User: The target is a DUF2147 domain-containing protein: MKKLLTCVAAMGCLVALHSIAQARSAFDGSWDLVFVTQRGTCDPTYNFTVNITNGIVTHPNLIRFGGYVARSGAVRASVTVQDKFASGSGRLSSNSGRGRWSGHSGTARCSGYWTAQRN

The starting antibody Fv is: VH: EVQLVESGGGLVQPGRSLRLSCTASGFTFSDYDMSWVRQAPGKGLEWVAEIGNDNVFLHTEYAESVKGRFTISRDDSKSIVYLQMNSLRTEDTALYYCTRERDLKRKRSNTTVFYMDVWGKGTTVTVSS VL: DIQMTQSPSSVSASVGDRVTITCRASQSISVKLNWYQQKPGKAPKLLIYAASSLQSGVPSRFSGSGSGTDFTLTISSLQPEDFASYFCQQSNSDTSTFGGGTKVEME

The two are predicted to dock like this:
């Protein structure tokens, strides 16, 4: 009885885990990001290619680039490179996305928008 | 002909509320950011608030002197920008201008510059006991 | 907030004079500086945007220069319609600020 309930619970957890993976995997893949500065004296644009795996945003070389994509497509992410920092939020759809970001380059405080395109 | 017409000003007691409206005409309203700028009698210009034109990600900013008391909003279907002014103080007494913002992206530096290219005539708010 | 220090606060001048107005930012704003003219009882009017770009319909006797923290508006030969107040405005930060203004009045 307990072993069968444990197996059923494990199968239920596997189904639930599969459903979560399916929802998050809708945005999985490679994405090209463009950050555009609108306010402040930062560089005009910043470009990144990131991977989304099970809703987790990572960059192949920048270990301090990370974020999360919810089932709805809502995203929050941040990146730090030397004395530069940015954080942003927005929404992804199946092949594109957009949002806003803020951060700094040294002492220069900046903000703007970002866009994303799936590879 | 591009026009901005403000309304809703008046005489009110401290602690009360007013809502200003700015009706826009002669341009595609939804393509432009909008701002409010005020001028106290005999004084200079003070930026109050701005609102972006992206209806998916609403962008608003406020001067520190009004943050938490004033709310900017827009109705693109009516081409109106609003300023809801709560908890009014005597120092809020001013002529309130509605402005249209435009941007320039400089090619050499790829730098964005915002500026206020169209102004209304303003509406007067007097906050007095 | 970025503080904008505008000088002089007033200037007395005659028709034909060269008038120079300065604006200093408390930190670098690149070229994100605009100039406005305001005649008594009227709304402000854009003259110069992005430090040096002349708005359409503004006479060529108006010019702007500068970058970083120091900016100048110049009227090369003052005309009777130029007696007005002039304001600089930075649009670099999310919270825009104006200079205190310069009143140009008849000597």
């Amino acid at each position: 009885m307990k072993k069968l309930l444990t197996c059923v619970a494990a199968m239920g957890c596997l189904v639930a885990l599969h459903s979560i993976a399916q929802a998050r995997s809708a945005f999985d893949g490679s994405w090209d990001l463009v950050f555009v500065t609108q306010r402040g004296t930062c560089d005009p644009t910043y470009n990144f290619t990131v991977n989304i795996t099970n809703g987790i945003v990572t960059h192949p070389n920048l270990i301090r680039f990370g974020g999360y994509v919810a089932r709805s497509g809502a995203v929050r992410a941040s990146v730090t490179v030397q004395d530069k920092f940015a954080s942003g939020s927005g929404r992804l759809s199946s092949n594109s996305g957009r949002g806003r970001w803020s951060g700094h380059s040294g002492t220069a405080r900046c903000s703007g928008y970002w866009t994303a395109q799936r590879n | 002909e591009v026009q901005l017409v403000e309304s809703g000003g008046g005489l009110v007691q401290p602690g009360r509320s007013l809502r200003l409206s700015c009706t826009a005409s002669g341009f595609t309203f939804s393509d432009y950011d909008m701002s409010w700028v005020r001028q106290a009698p005999g004084k200079g210009l003070e930026w109050v608030a701005e609102i972006g034109n992206d209806n998916v990600f609403l962008h608003t900013e406020y001067a520190e002197s009004v943050k938490g008391r004033f709310t900017i909003s827009r109705d693109d279907s009516k081409s109106i920008v609003y300023l809801q002014m709560n908890s009014l103080r005597t120092e809020d007494t001013a002529l309130y201008y509605c402005t249209r913002e435009r941007d320039l992206k400089r090619k050499r530096s790829n730098t964005t510059v915002f500026y206020m290219d169209v102004w209304g005539k303003g509406t007067t708010v007097t906050v007095s006991s | 907030d970025i503080q904008m220090t505008q000088s002089p606060s007033s200037v007395s001048a005659s028709v034909g004079d060269r008038v120079t107005i300065t604006c200093r930012a408390s930190q670098s704003i690149s070229v994100k500086l605009n100039w406005y003219q305001q005649k008594p009882g009227k709304a402000p009017k854009l003259l110069i945007y992005a430090a040096s770009s002349l708005q359409s319909g503004v006479p060529s006797r108006f010019s702007g220069s500068g970058s970083g923290t120091d900016f100048t508006l110049t009227i090369s030969s003052l005309q009777p319609e130029d007696f007005a107040s002039y304001f600089c405005q930075q649009s670099n930060s999310d919270t825009s600020t104006f200079g205190g203004g310069t009143k140009v009045e008849m000597e």

Expert: Every structure and every change in binding described here is a prediction, not a measurement.

User: Numbering each chain sequentially, does VH Thr111→Ile leave binding unchanged?

Expert: No, predicted binding goes up, and this variant becomes the current lead. In CDR-H3, the threonine has no stable contact with the target, whereas isoleucine just grazes target Pro44. A nonpolar side chain may suit the proline ring, though so faint a contact explains little.

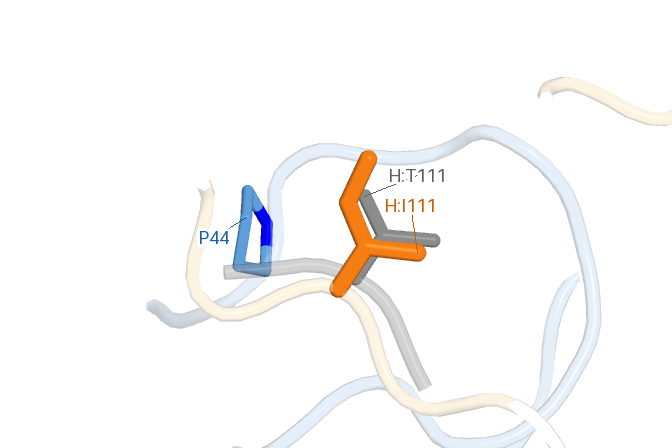
VH Thr111→Ile is shown near target Pro44, with the old side chain gray, the new one orange and the target blue. Each close-up shows one of several predicted models, with close polar atoms joined by dashes; a bond that most other predictions lack is treated as absent in the text.

User: Tell me what VL Asn92→Asp does to affinity for the target.

Expert: It lowers predicted affinity sharply, so the current lead stays. This CDR-L3 asparagine rests against target Gly40, and their backbones share a hydrogen bond. With aspartate, no reliable bound structure emerges. The two side chains are similar in shape, which suggests that the added charge or the lost amide is responsible.

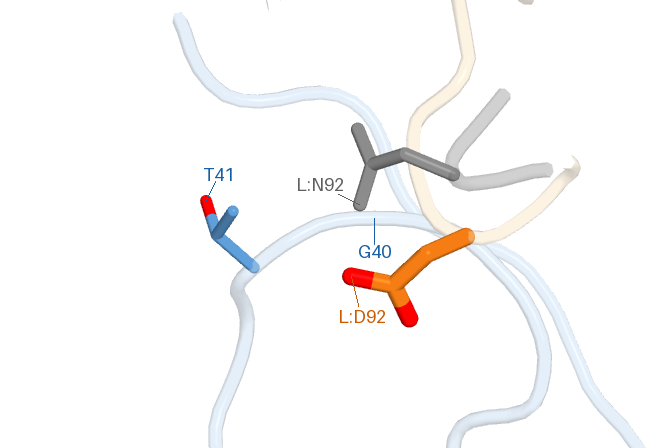
VL Asn92→Asp is shown with target Gly40 and Thr41.

User: How do VH Lys105→Val and VL Asp94→Gln alter the way the antibody recognises the target?

Expert: Predicted recognition becomes much worse, and both mutations are dropped. VH Lys105 in CDR-H3 only brushes target Val36 and Tyr113, while VL Asp94 in CDR-L3 lies against target Arg39 and hydrogen bonds to target Ser111. The variant cannot be placed with confidence. Removing an acid beside an arginine may be costly, but neither mutation is tested alone.

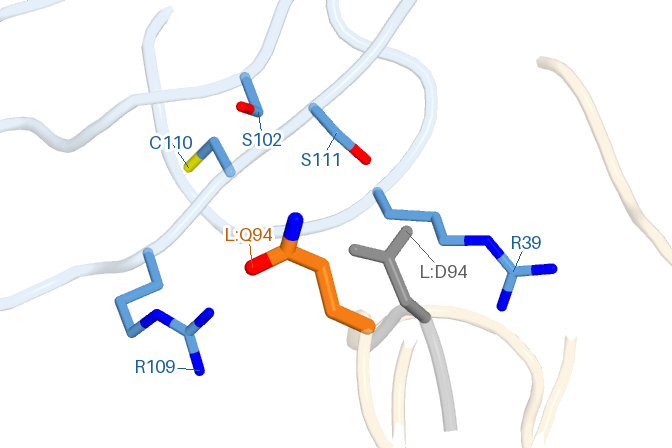
VL Asp94→Gln is shown with target residues including Arg39 and Ser111.

User: Does VH Phe57→Gln leave binding unchanged?

Expert: No, computed binding falls steeply, and the current lead is kept. The CDR-H2 phenylalanine lies across target Arg98, Gly99 and Arg100, a stretch of strand where the glycine leaves room for close packing. The variant has no dependable pose, but polar glutamine is plausibly a poor cover for that surface.

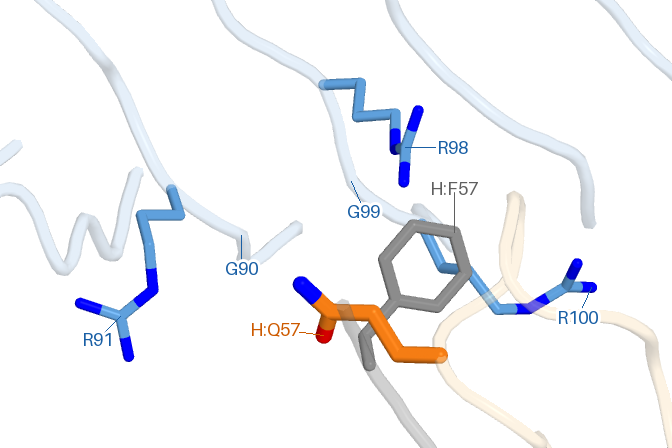
VH Phe57→Gln is overlaid on the earlier design's pose, with target Gly90, Arg91 and Arg98 to Arg100.

User: What does VH Phe57→Met together with VH His59→Gly do to affinity?

Expert: It greatly lowers expected affinity, so neither is carried forward. Both CDR-H2 rings touch target Arg100 in the current lead, and the variant yields no convincing complex. Methionine is nonpolar but flexible, and glycine removes a side chain altogether. Either could loosen the packing on this strand.

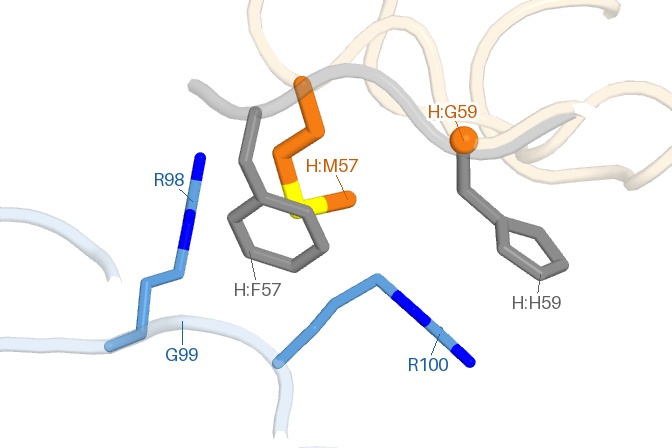
VH Phe57→Met and VH His59→Gly are overlaid on the earlier design's pose, with target Arg98, Gly99 and Arg100.

User: How does recognition change with VH Asp33→Tyr and VH Asn110→Gly?

Expert: It is predicted to improve, and this variant becomes the current lead. VH Asp33 in CDR-H1 has no lasting target contact, whereas the longer tyrosine hydrogen bonds to target Gln38 and Arg100. In CDR-H3, glycine gives up most of the asparagine's contact with target Pro44. The new hydrogen bonds are a plausible source of the gain, but the result belongs to the pair.

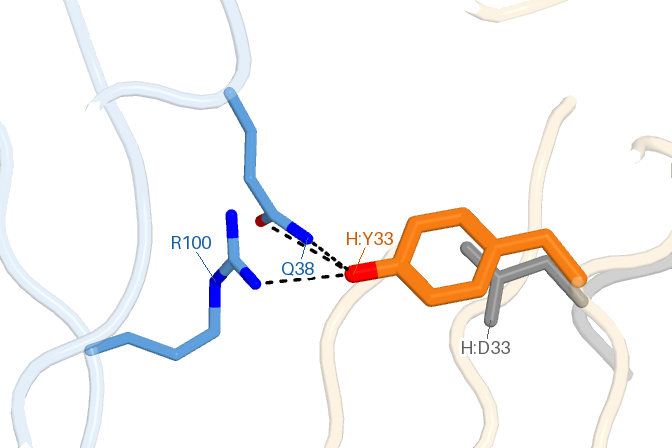
VH Asp33→Tyr is shown with target Gln38 and Arg100.

User: Do VH Phe114→Val and VL Ser28→Ala leave binding as it is?

Expert: No, modelled binding goes down a long way, and the current lead stands. VH Phe114 in CDR-H3 sits against target Gln38 and Arg39, but valine reaches only the arginine. VH Tyr33 also loses its hydrogen bond to target Gln38, and VL Asp94 its packing against target Arg39, although VL Lys32 gains a bond to the target Gln38 backbone. VL position 28 in CDR-L1 skims target Thr41 either way, so the missing ring is the likelier cause, though it is not isolated.

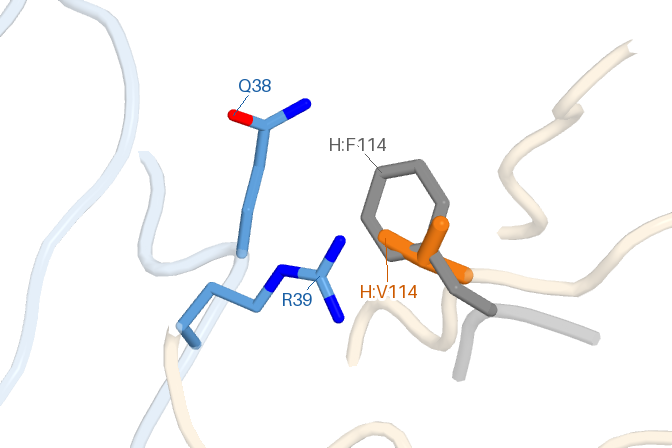
VH Phe114→Val is shown with target Gln38 and Arg39.

User: Tell me what VH Asp54→Gly does to affinity.

Expert: It lowers predicted affinity severely, so the aspartate stays. This CDR-H2 residue forms a salt bridge with target Arg98, and the variant has no trustworthy pose. Glycine removes the charge and may also make the loop too flexible.

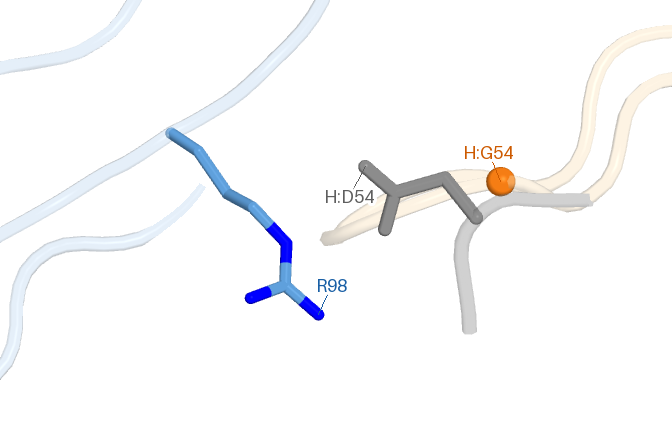
VH Asp54→Gly is overlaid on the earlier design's pose, with target Arg98.

User: How do VH Asn55→Ser and VH Phe57→Val alter recognition?

Expert: Computed recognition improves, and both mutations enter the current lead. Valine covers target Arg98, Gly99 and Arg100 as phenylalanine does, so that packing does not require an aromatic ring. Serine loses the asparagine's marginal contact with target Arg98. Smaller side chains may let CDR-H2 settle better, but the contacts do not explain the gain.

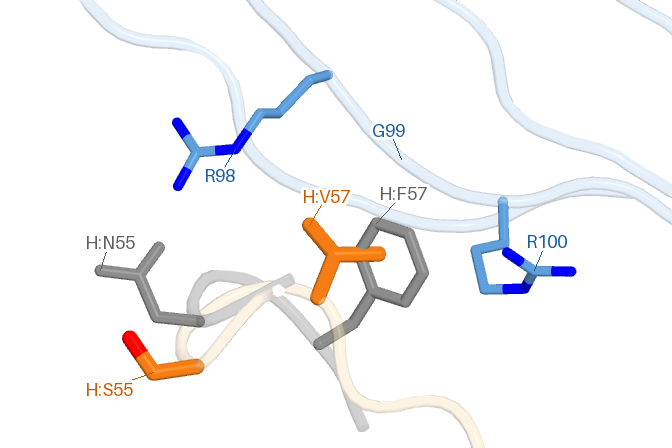
VH Phe57→Val and VH Asn55→Ser are shown with target Arg98, Gly99 and Arg100.

User: Does VH Phe114→Leu leave binding unchanged?

Expert: No, predicted binding goes down, and phenylalanine is retained. Leucine still meets target Gln38 and Arg39, but contacts shift elsewhere. VH Val57 trades target Arg98 and Gly99 for Gly90, and VL Asp94 no longer lies against target Arg39. VH Tyr33 and VH Ile111 gain packing with target Gln38 and Pro44, respectively. The flat ring may support the overall fit in a way that a branched side chain cannot.

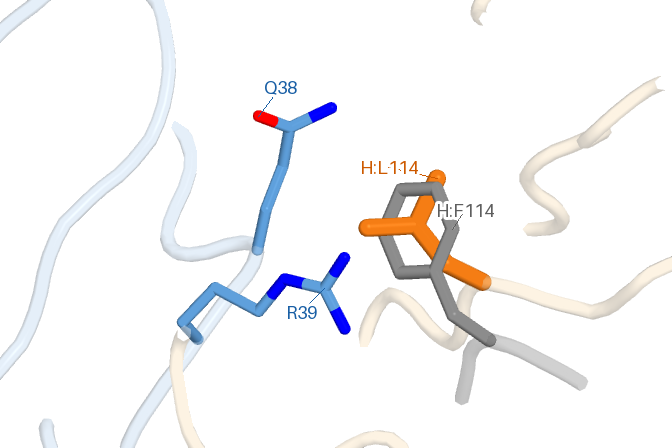
VH Phe114→Leu is shown with target Gln38 and Arg39.

User: What do VH Val57→Trp and VL Ser91→Trp do to affinity?

Expert: They lower expected affinity drastically, and neither is kept. In the current lead, VH Val57 covers target Arg98 to Arg100, and the backbone of VL Ser91 in CDR-L3 hydrogen bonds to target Arg39. The variant's binding position is uncertain. Tryptophan could crowd either site, and the pair cannot show which.

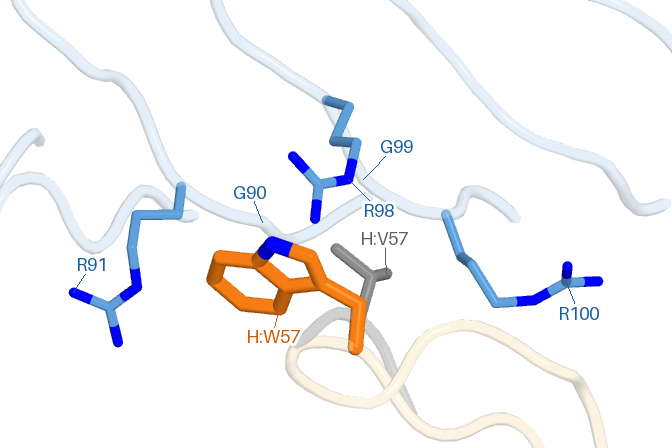
VH Val57→Trp is overlaid on the earlier design's pose, with target Gly90, Arg91 and Arg98 to Arg100.

User: How is recognition affected by VH Thr112→Phe with VL Asn92→Leu?

Expert: It is predicted to worsen greatly, leaving the current lead in place. VH Thr112 in CDR-H3 contacts target Gln38, and phenylalanine adds target Val36 and Tyr113. VL Leu92 keeps the backbone bond and packing with target Gly40 and adds target Thr41. New hydrogen bonds also link VL Lys32 to target Gln38 and VL Ser93 to target Arg39. These contacts do not account for the loss: touching more of the target need not mean fitting it better.

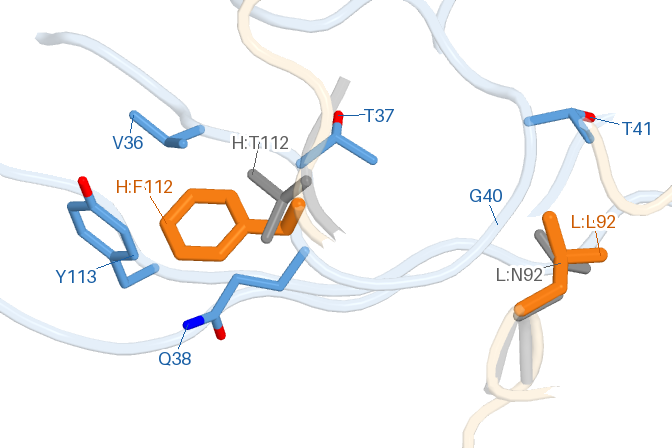
VL Asn92→Leu and VH Thr112→Phe are shown with target residues including Val36, Gln38, Gly40, Thr41 and Tyr113.

User: Do VH Asp54→Tyr and VH Glu101→Gln leave binding unchanged?

Expert: No, modelled binding goes down, so both acids stay. Tyrosine makes no persistent contact in place of the salt bridge to target Arg98. In CDR-H3, glutamine reduces the salt bridge with target Arg39 to a light touch. Lost charge pairing is a reasonable explanation. Yet the decline is milder than with VH Asp54→Gly alone, which suggests that glycine costs more than a salt bridge.

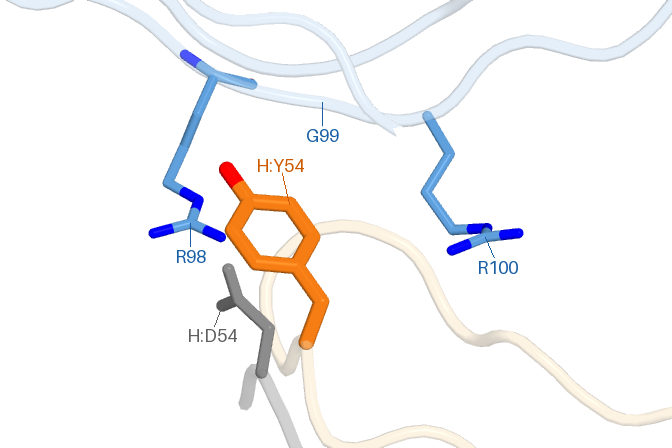
VH Asp54→Tyr is shown with target Arg98, Gly99 and Arg100.

User: Tell me what VH Thr112→Ser and VH Phe114→Glu do to affinity.

Expert: They lower computed affinity by a wide margin, and the current lead holds. Serine only grazes target Thr37 and Gln38, where threonine sits firmly against the glutamine. Glutamate forms a salt bridge with target Arg39 but loses the ring's contact with target Gln38. The hydrogen bonds from VH Tyr33 to target Gln38 and from VL Ser91 to target Arg39 disappear, while VL Lys32 gains one to the target Gln38 backbone. The new charge pair apparently cannot repay these losses.

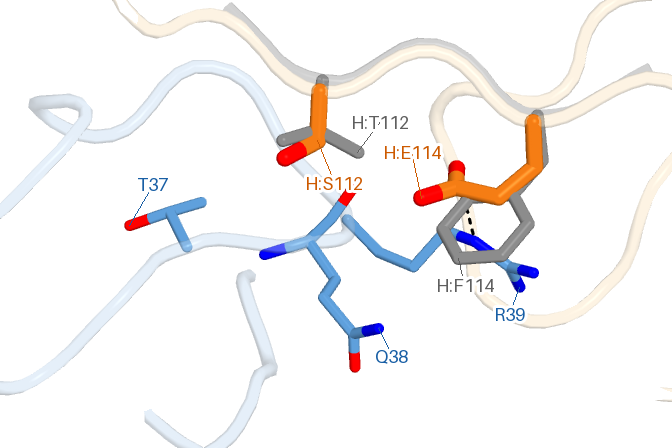
VH Phe114→Glu and VH Thr112→Ser are shown with target Thr37, Gln38 and Arg39.

User: How does VL Asn92→Phe alter recognition?

Expert: Predicted recognition worsens, so asparagine remains. Phenylalanine preserves the backbone bond and packing with target Gly40 and also reaches target Thr41. Meanwhile, VL Lys32 switches its hydrogen bond from the backbone of target Gly40 to that of target Gln38. Taken with the aspartate and leucine variants, this suggests a preference for a small, neutral, polar side chain beside this target loop.

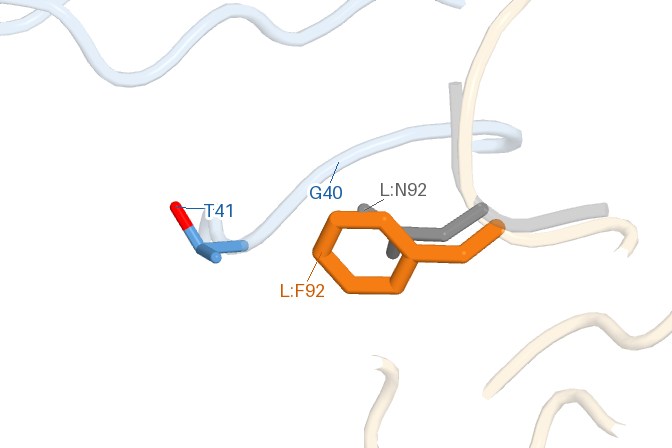
VL Asn92→Phe is shown with target Gly40 and Thr41.

User: Do VH Asp54→Glu and VH Phe114→Asp leave binding unchanged?

Expert: No, predicted binding drops heavily, and neither is adopted. Despite keeping the charge, VH Glu54 scarcely contacts target Arg98. VH Asp114 replaces the ring's packing with a salt bridge to target Arg39, which VL Asp94 now pairs with too. VH Val56 gains contact with target Tyr113, and VL Lys32 with the target Gln38 backbone. However, VH Tyr33 loses its bond to target Arg100, and VH Val57 slips off target Arg98 and Gly99. Extra charge again seems a poor substitute for packing, though either mutation may contribute.

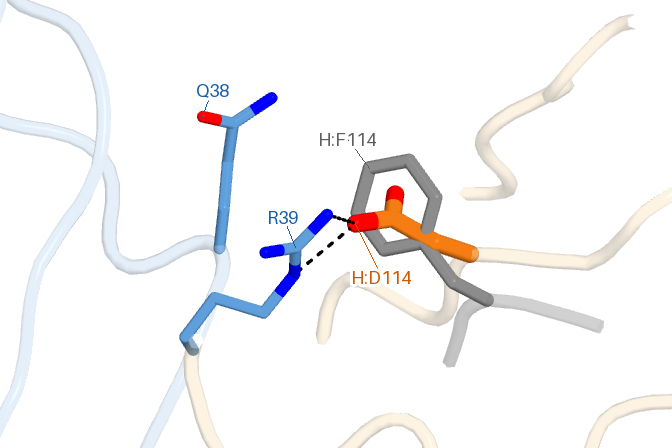
VH Phe114→Asp is shown with target Gln38 and Arg39.

User: Which design is best overall?

Expert: The current lead, which is predicted to bind far better than the start. It carries VH Asp33→Tyr, Asn55→Ser, Phe57→Val, Asn110→Gly and Thr111→Ile, with VL unchanged, and its interface is modelled with confidence.

Its sequence is: VH: EVQLVESGGGLVQPGRSLRLSCTASGFTFSDYYMSWVRQAPGKGLEWVAEIGNDSVVLHTEYAESVKGRFTISRDDSKSIVYLQMNSLRTEDTALYYCTRERDLKRKRSGITVFYMDVWGKGTTVTVSS VL: DIQMTQSPSSVSASVGDRVTITCRASQSISVKLNWYQQKPGKAPKLLIYAASSLQSGVPSRFSGSGSGTDFTLTISSLQPEDFASYFCQQSNSDTSTFGGGTKVEME

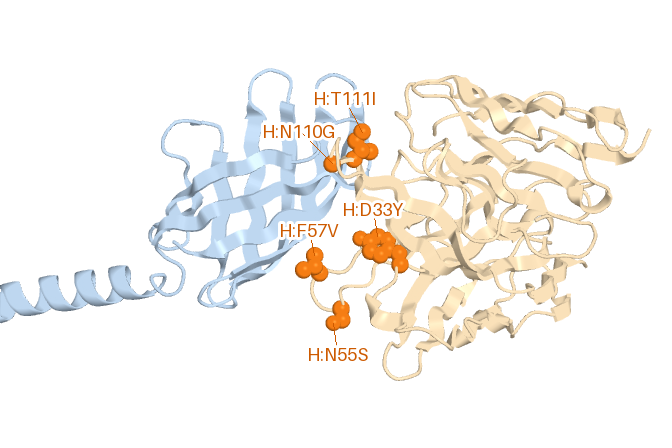
The whole final complex is shown with the target pale blue, the antibody pale orange and the side chains that differ from the start as orange spheres.

User: What does this target want from a binder?

Expert: The predictions favor a binder that holds two arginine-bearing stretches. On target Gln38 to Gly40, they favor acids at VH 50 and 101 to pair with target Arg39, along with packing from VH Thr112 and the aromatic VH Phe114. VL Lys32, Ser91 and Asn92 add hydrogen bonds, with a neutral amide preferred at VL 92, while VL Asp94 links target Arg39 and Ser111.

On target Arg98 to Arg100, they favor a short acid at VH 54, a compact nonpolar side chain such as valine at VH 57, and VH His59 against target Arg100. VH Tyr33 joins the two stretches through hydrogen bonds, and isoleucine is preferred to threonine at the peripheral VH 111.

The predictions argue against glycine at VH 54, glutamine at VH 57, aspartate or a bulky nonpolar residue at VL 92, and giving up the ring at VH 114. Paired mutations also caution, less decisively, against neutralising the interface acids or adding large aromatics where small residues already fit.